The target is an SRPBCC family protein from Alphaproteobacteria.

Target sequence: MREIVLSSYLNAPLDRIWTEVQRPELLSFVARPIVEFSPVVPSSFPEAWEAGDYIVSMAWRGIVPLGRQTISISHPEAPSGTRQLRDNGHSAMIKRWDHLITLELDGSGTRYTDRVAIEAGILTLPVARFAESFYAHRQRRWQKLVDSDFDYGIA

Starting binder sequence: QLFFDDRDPNRIPIWPRDGDDDDDFDLDAFLKRLIEYSEDDDDDSDEDRYAQVSFAAIMYLAQHYPGFLDALQ

Co-folded model of the target and the binder:
């Protein structure tokens, strides 16, 4: 099992970041253009994540199929001043892609942490190396979103 | 035979699913096309692009070739 932990500071209030991270549109924005997620079951995403399972298909840059994955949403209890969103992700080839987002107050802004645990057998190392790149990219996209005052229409 | 996604004629060919003909598939050309396609992203380092391409190729091959993962062991 490999674990990736990456943090950055988002210059926006925790409650605003918490509202935005609950949106499947946020997932699409921060993954673009590396991975395109498409809902399979249910056939459409809600406006905000609800606890439960979502089967999605993934495509690298929208063209190379990466297969289907289960997104398994929960909201773990967290200490005062902290919010947590968990995606206990998994698929047939990747037994565990368990993603915990933690938001903590940091002055007037938010300390954002991605913690990801990966189990994929012989694929664990290449999957983990991709994940390091992917979550760094996601956090750069978060910065762009916050800097644009949450304009999801930017590239 | 290589297959193309009809949404973009410059997209990476989809690997044939029916009756594989190993003489028609060129793994080296496939990997080079993935690398070329990834170079459209100005924000990625070479190391990041190679990690992405490696992952995408492995996931694609594992899905479409029975025994690919066994051959890696």
């Amino acid at each position: 099992m490999r674990e990736i932990v990456l943090s950055s500071y988002l210059n926006a209030p925790l409650d605003r970041i918490w509202t935005e991270v609950q949106r499947p549109e946020l997932l699409s924005f921060v993954a673009r253009p590396i991975v395109e997620f498409s809902p399979v079951v249910p056939s459409s995403f809600p406006e905000a994540w609800e606890a439960g399972d979502y089967i999605v298909s993934m495509a690298w840059r929208g063209i190379v199929p990466l297969g289907r994955q289960t997104i398994s949403i929960s909201h773990p209890e967290a200490p005062s001043g902290t919010r947590q969103l968990r995606d206990n992700g998994h698929s047939a080839m990747i037994k565990r892609w368990d993603h915990l987002i933690t938001l903590e107050l940091d002055g007037s802004g938010t300390r954002y942490t991605d913690r990801v645990a990966i189990e994929a057998g012989i694929l664990t190392l290449p999957v983990a190396r991709f994940a390091e790149s992917f979550y760094a990219h996601r956090q750069r996209r978060w910065q762009k979103l916050v800097d644009s005052d949450f304009d999801y229409g930017i590239a | 035979q290589l297959f193309f996604d009809d949404r973009d004629p410059n997209r990476i060919p989809i690997w044939p699913r029916d009756g594989d003909d190993d003489d028609d598939f060129d793994l080296d050309a496939f990997l080079k096309r993935l690398i070329e396609y990834s170079e459209d992203d100005d924000d990625d380092s070479d190391e990041d692009r190679y990690a992405q391409v490696s992952f995408a190729a492995i996931m694609y091959l594992a899905q479409h070739y029975p025994g690919f993962l066994d051959a890696l062991q």

Every structure and outcome here is a computational prediction, untested by experiment.

The first mutant of the binder carries p.Gln1Asn and p.Ile58His, and predicted binding is improved. Position 1 makes no lasting contact, while histidine in helix 2 lies against target Leu123 and Pro126, as isoleucine does. Elsewhere, binder Gln63 gains a hydrogen bond to the target's Leu66 backbone, but binder Asp41 loses its salt bridge to target Arg61. This mixed picture leaves the gain unexplained. The mutant becomes the parent sequence.

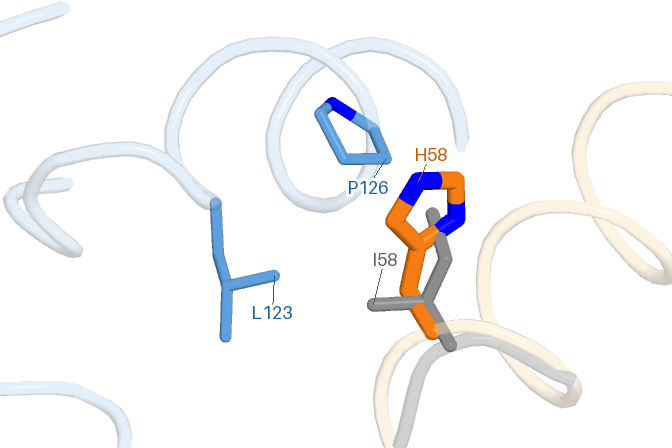
The p.Ile58His change beside target Leu123 and Pro126, with the old side chain gray, the new one orange and target residues blue. Each close-up shows one of several predicted models, with close polar atoms joined by dashes; the text counts only contacts that most of the models share.

Pairing p.Gln52His with p.Gln63Leu sharply reduces predicted binding. In the parent sequence, these helix 2 glutamines form hydrogen bonds: Gln52 with target Trp60 and Arg61, and Gln63 with the target backbone from Pro65 to Gly67. Leucine's side chain cannot do so, which may matter in this background, but the mutant cannot be placed reliably enough to tell.

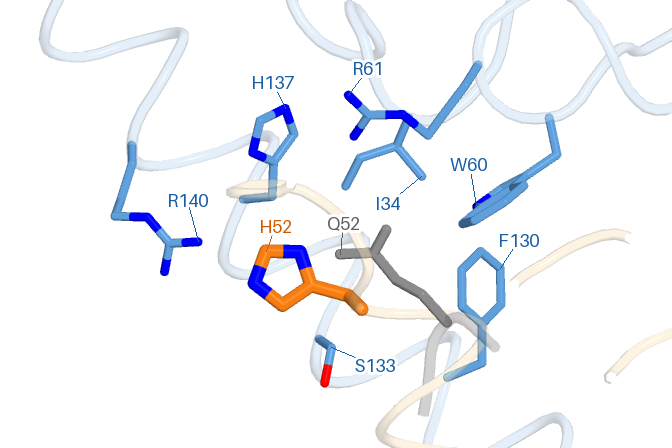
The p.Gln52His change near target Ile34, Trp60, Arg61 and Phe130.

Together, p.Arg49Tyr, p.His58Leu and p.Gln63Asn are predicted to be very harmful. Binder Arg49 has no regular partner, whereas the other two helix 2 positions do. Asparagine may be too short to reach the target backbone, though without a dependable bound structure this remains a guess.

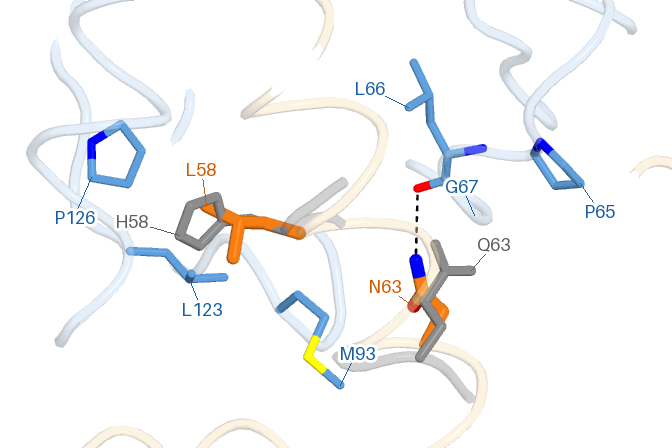
The p.Gln63Asn and p.His58Leu changes with target Pro65 to Gly67, Leu123 and Pro126.

With p.Leu34Ile and p.Ala56Asp, the modelled interface deteriorates badly, leaving no credible binding geometry. Binder Leu34 in helix 1 and Ala56 in helix 2 both rest on target Trp60. Forcing a charge against that ring is a plausible cause, although isoleucine could contribute.

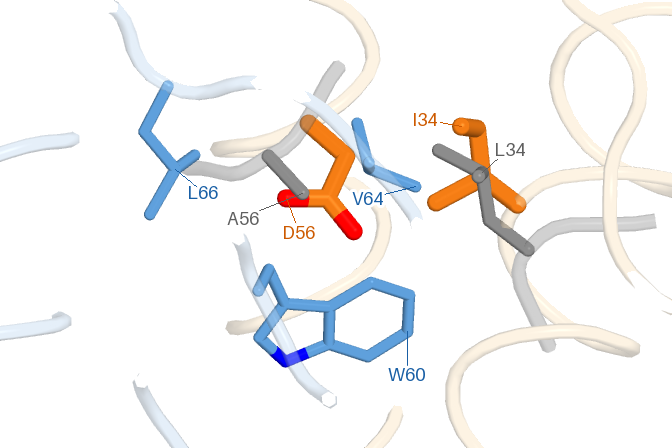
The p.Leu34Ile and p.Ala56Asp changes overlaid on the parent's pose, near target Trp60, Val64 and Leu66.

The mutant bearing p.Ile12Met and p.Tyr60Ile underperforms in silico. The loop methionine makes fuller contact with target Ile63, but binder position 60 keeps only target Val64 and loses Pro65. Binder Gln63 also drops its bond to target Gly67. A broad ring may cover this strand better than a branched chain.

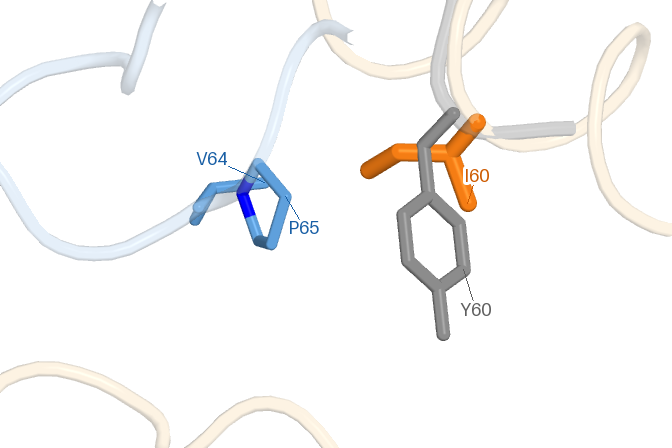
The p.Tyr60Ile change beside target Val64 and Pro65.

Combining p.Gln52Phe, p.Phe55Trp, p.His58Ala and p.Met59Phe greatly reduces predicted binding. In the parent's helix 2, Phe55 nestles among target Leu66, Trp97, Val127 and Phe130, and Met59 meets target Leu66, Met93 and Ile94. Bulkier rings may overcrowd this hydrophobic patch, but the mutant's placement is uncertain.

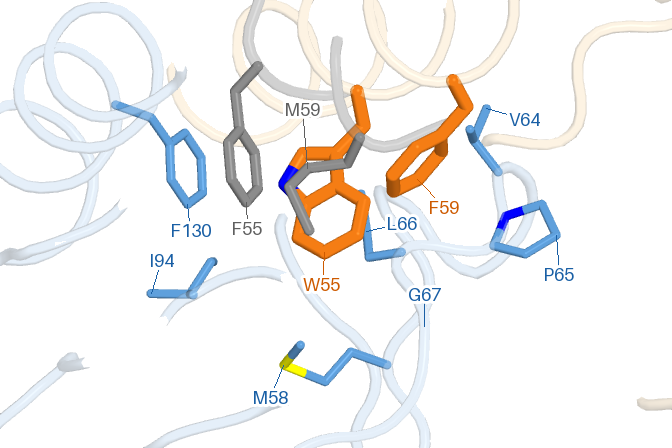
The p.Phe55Trp and p.Met59Phe changes overlaid on the parent's pose, near target Leu66, Ile94 and Phe130.

A mutant with p.Leu34Ile, p.Phe55Leu, p.Leu69Phe and p.Leu72Ala underperforms severely in silico and finds no settled position. It removes the ring at binder position 55 and reshapes the leucines touching target Trp60, Leu123 and Ile122. Every replacement is nonpolar, suggesting that shape matters as well as hydrophobicity.

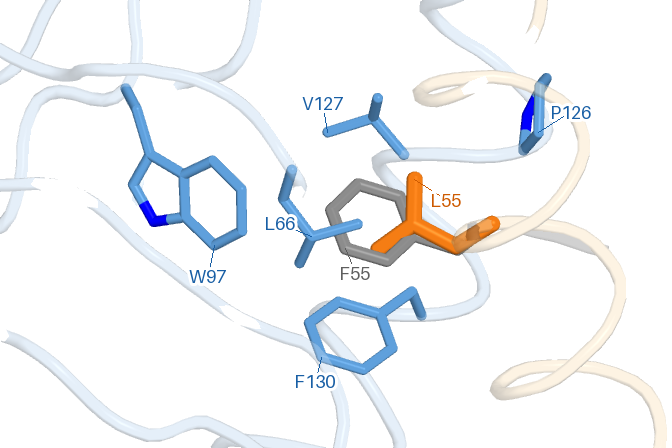
The p.Phe55Leu change among target Leu66, Trp97, Val127 and Phe130.

The set p.Ile12Met, p.Gln52Asn, p.Ser54Arg and p.Phe55Met is predicted to be strongly harmful. It shortens the amide that bonds to target Trp60, removes an aromatic ring, and puts a long cation where serine just grazes target Pro126. Any of these could hurt, and the new contacts cannot be trusted.

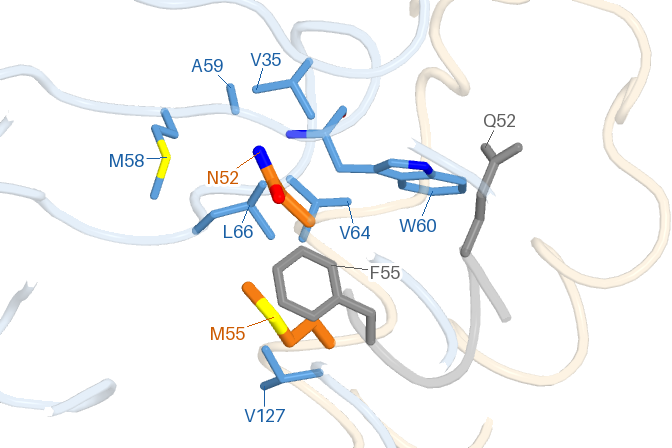
The p.Phe55Met and p.Gln52Asn changes overlaid on the parent's pose, near target Trp60, Leu66 and Val127.

After p.Met59Ile and p.Leu72Asn, predicted binding is reduced. Isoleucine retains target Leu66 and Ile94 but misses Met93, while asparagine in helix 3 offers target Ile122 a polar neighbour. The bond to target Gly67 also disappears. New contacts from binder Tyr37 and Leu69 apparently fail to compensate.

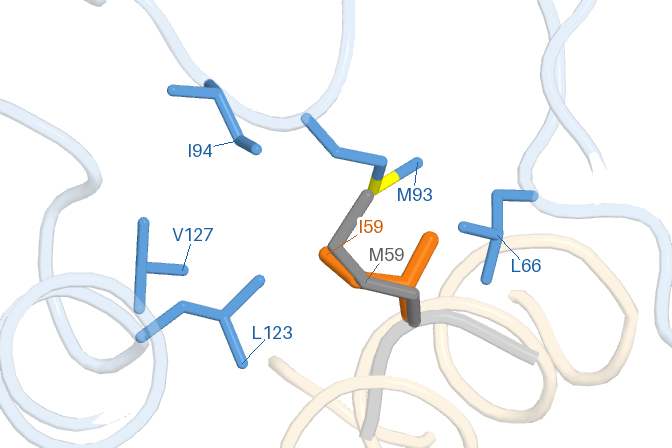
The p.Met59Ile change with target Leu66, Met93 and Ile94.

Introducing p.Ile12Val, p.Leu34Phe, p.Ala51Ser and p.Ala62Thr makes the modelled interface deteriorate drastically. Binder Leu34 and Ala62 sit against target Trp60 and Met93, respectively, and larger side chains may not fit there. No convincing complex emerges to single out a cause.

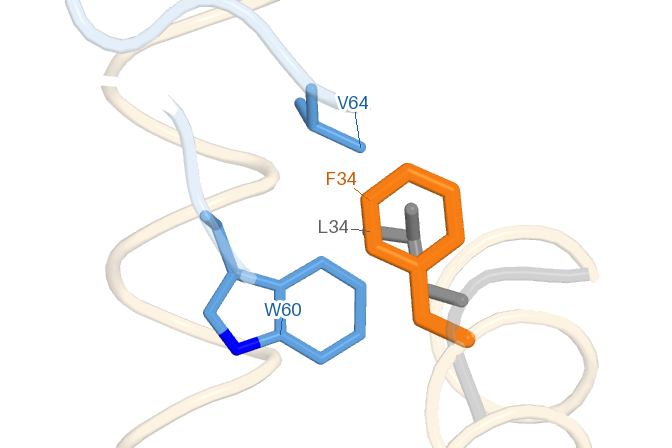
The p.Leu34Phe change beside target Trp60 and Val64.

With p.Tyr37Asn, p.Asp48Glu, p.Phe55Leu and p.Ala56Ser, predicted binding is heavily reduced and the docking becomes unreliable. In the parent sequence, Tyr37 covers target Trp60 and Ile63, and Asp48 bonds to target Ser133. Removing two rings while adding polarity around Trp60 probably weakens hydrophobic packing.

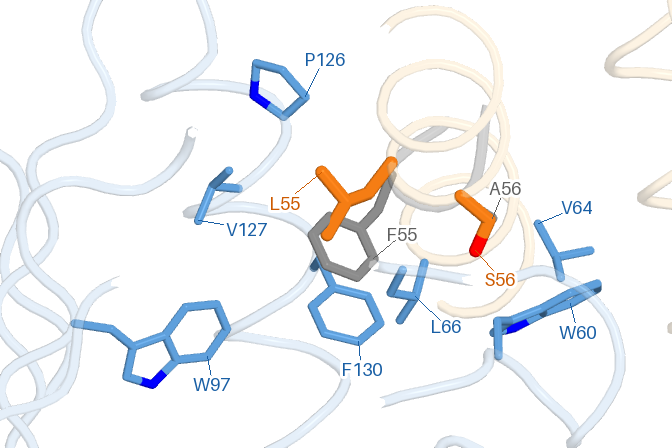
The p.Phe55Leu and p.Ala56Ser changes near target Trp60, Leu66 and Phe130.

The mutant carrying p.Ile14Val, p.Tyr37Phe and p.Asp44Leu outperforms the parent sequence in silico and replaces it. Lacking the hydroxyl, the helix 1 ring keeps target Trp60 and Ile63 and adds Val64, a suitably nonpolar setting. Binder loop position 44 gives up its salt bridge to target Arg61, but Asp41 takes over. Position 14 makes no persistent contact, and the credit cannot be divided.

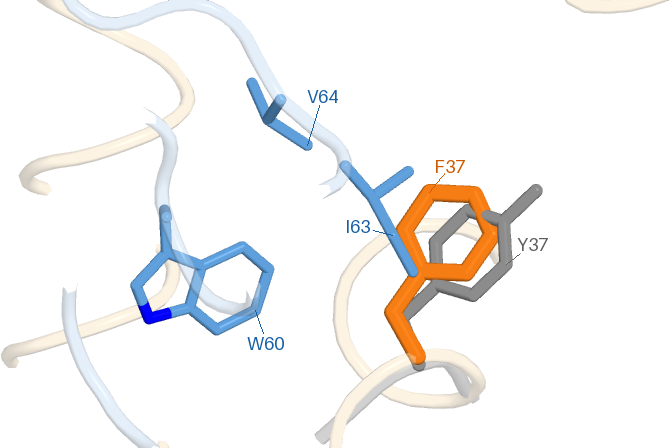
The p.Tyr37Phe change with target Trp60, Ile63 and Val64.

Adding p.Leu31Val, p.Ser38Val, p.Gln52His and p.Gln63Leu improves the modelled interface, and all four are kept. Binder His52 preserves packing with target Ile34, Trp60 and Phe130, but bonds to Ser133 instead of Trp60 and Arg61. Binder Leu63 forgoes the backbone bonds and lies against target Leu66, Gly67 and Met93. In helix 1, Val38 touches target Trp60, while Val31 has no partner. The same changes at 52 and 63 fared very poorly earlier, so their effect seems to depend on the surrounding binder sequence.

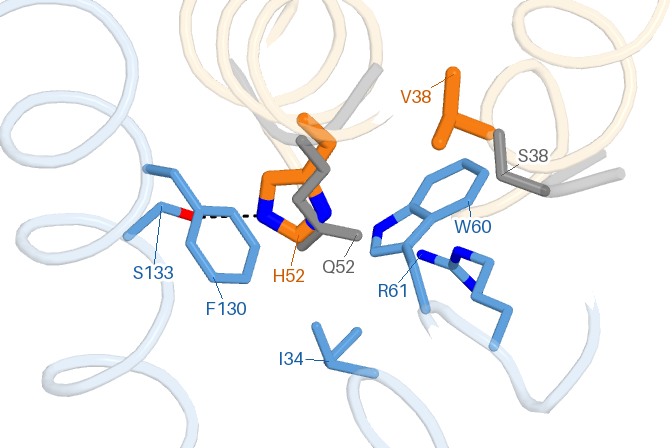
The p.Gln52His and p.Ser38Val changes near target Trp60, Phe130 and Ser133.

Under p.Asp48Glu, p.Ala51Val, p.Phe55Tyr and p.His64Phe, predicted binding is essentially unchanged. Along helix 2, glutamate gains a bond to target Ser133, valine reaches target Phe130 and phenylalanine settles on target Pro65, while tyrosine loses target Trp97. Gains and losses may cancel, and the parent sequence stays.

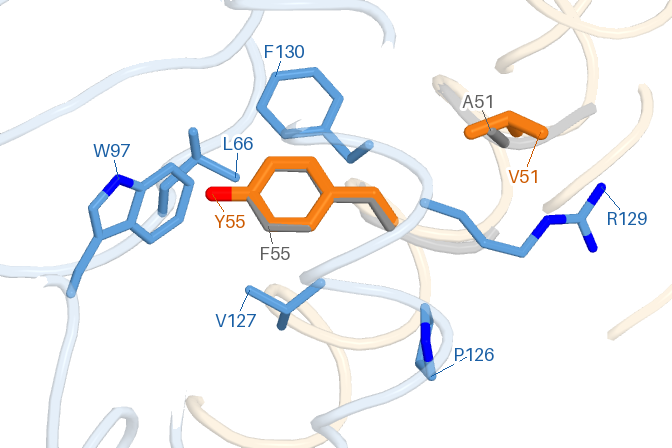
The p.Phe55Tyr and p.Ala51Val changes with target Trp97, Arg129 and Phe130.

The combination p.Ala51Gly, p.Phe55Trp, p.Ala56Gly and p.Tyr60Phe is predicted to be highly harmful, with no well-defined bound arrangement. The glycines remove methyl groups that touch target Arg129 and Trp60 and may loosen helix 2. Tryptophan may again be too large.

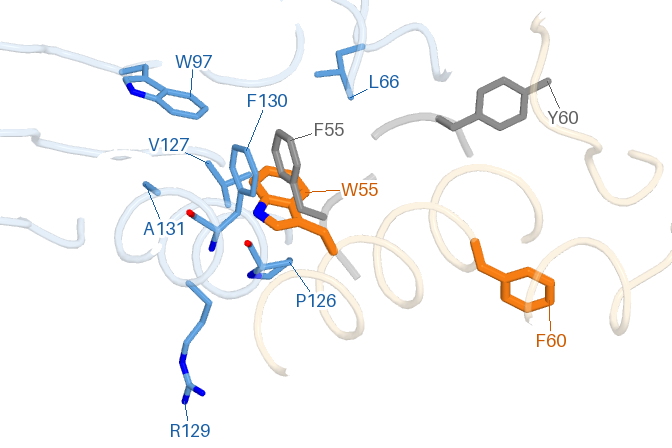
The p.Phe55Trp and p.Tyr60Phe changes overlaid on the parent's pose, with target Leu66, Trp97 and Phe130.

Taken together, p.Asp6Glu, p.Arg49Lys, p.His64Arg and p.Phe68Tyr are predicted to be helpful and join the parent sequence. None of the new residues consistently touches the target, and of the old ones only His64 brushes target Pro65. Binder Asp48 recovers its bond to target Ser133, but the contacts otherwise offer no explanation.

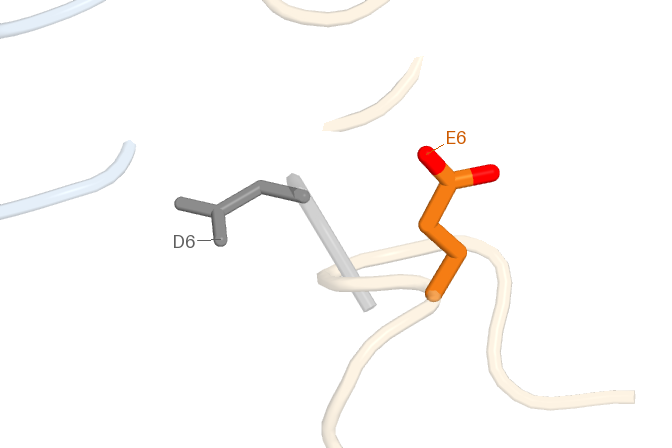
The p.Asp6Glu change, with the old binder overlaid on the new pose and no target residue close enough to draw.

A mutant combining p.Phe55Ile, p.His58Met and p.Leu72Trp underperforms by a wide margin in silico. Its orientation is unresolved, but losing the ring that meets target Trp97 and Phe130 is a plausible cost, as is extra bulk beside target Ile122.

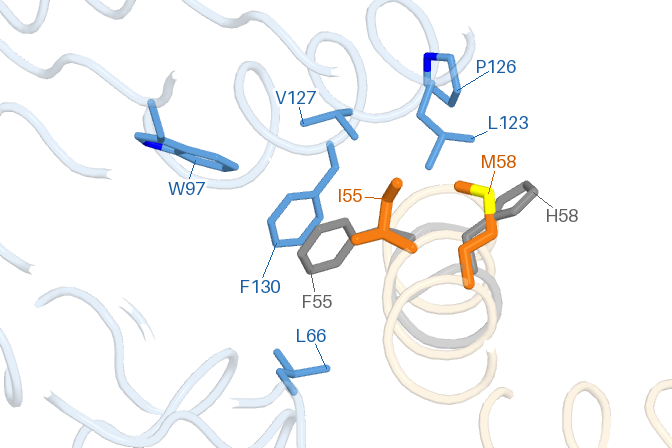
The p.Phe55Ile and p.His58Met changes near target Trp97, Leu123, Pro126 and Phe130.

The best design is therefore the parent sequence completed by p.Asp6Glu, p.Arg49Lys, p.His64Arg and p.Phe68Tyr. It far outperforms the starting binder in silico, with a confidently modelled interface.

Final binder sequence: NLFFDERDPNRIPVWPRDGDDDDDFDLDAFVKRLIEFVEDDDDLSDEDKYAHVSFAAHMYLALRYPGYLDALQ

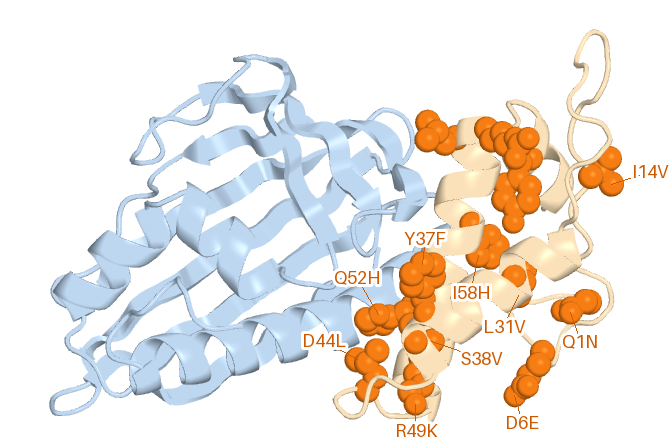
The final complex, with the target pale blue, the binder pale orange and side chains that differ from the start as orange spheres.

For this target, the predictions favor a closely fitted, largely hydrophobic face on helix 2. Binder Phe55 and Met59 cover the patch around target Leu66, Tyr60 spans target Val64 and Pro65, and Ala62 leaves room for target Met93. Target Trp60 is best surrounded by nonpolar binder residues: Leu34, Phe37, Val38 and a small Ala56. Binder His58, Leu69 and Leu72 cover the region of target Ile122, Leu123 and Pro126.

The favored polar contacts are an acidic loop residue for target Arg61, and binder Asp48 and His52 for target Ser133, although the His52 and Leu63 pair succeeds only in a suitable background. The predictions argue against aliphatic residues or tryptophan at binder position 55, polar residues or glycine at 56, and isoleucine at 59 or 60. Each of these was tried alongside other changes, so these cautions are inferences from combinations.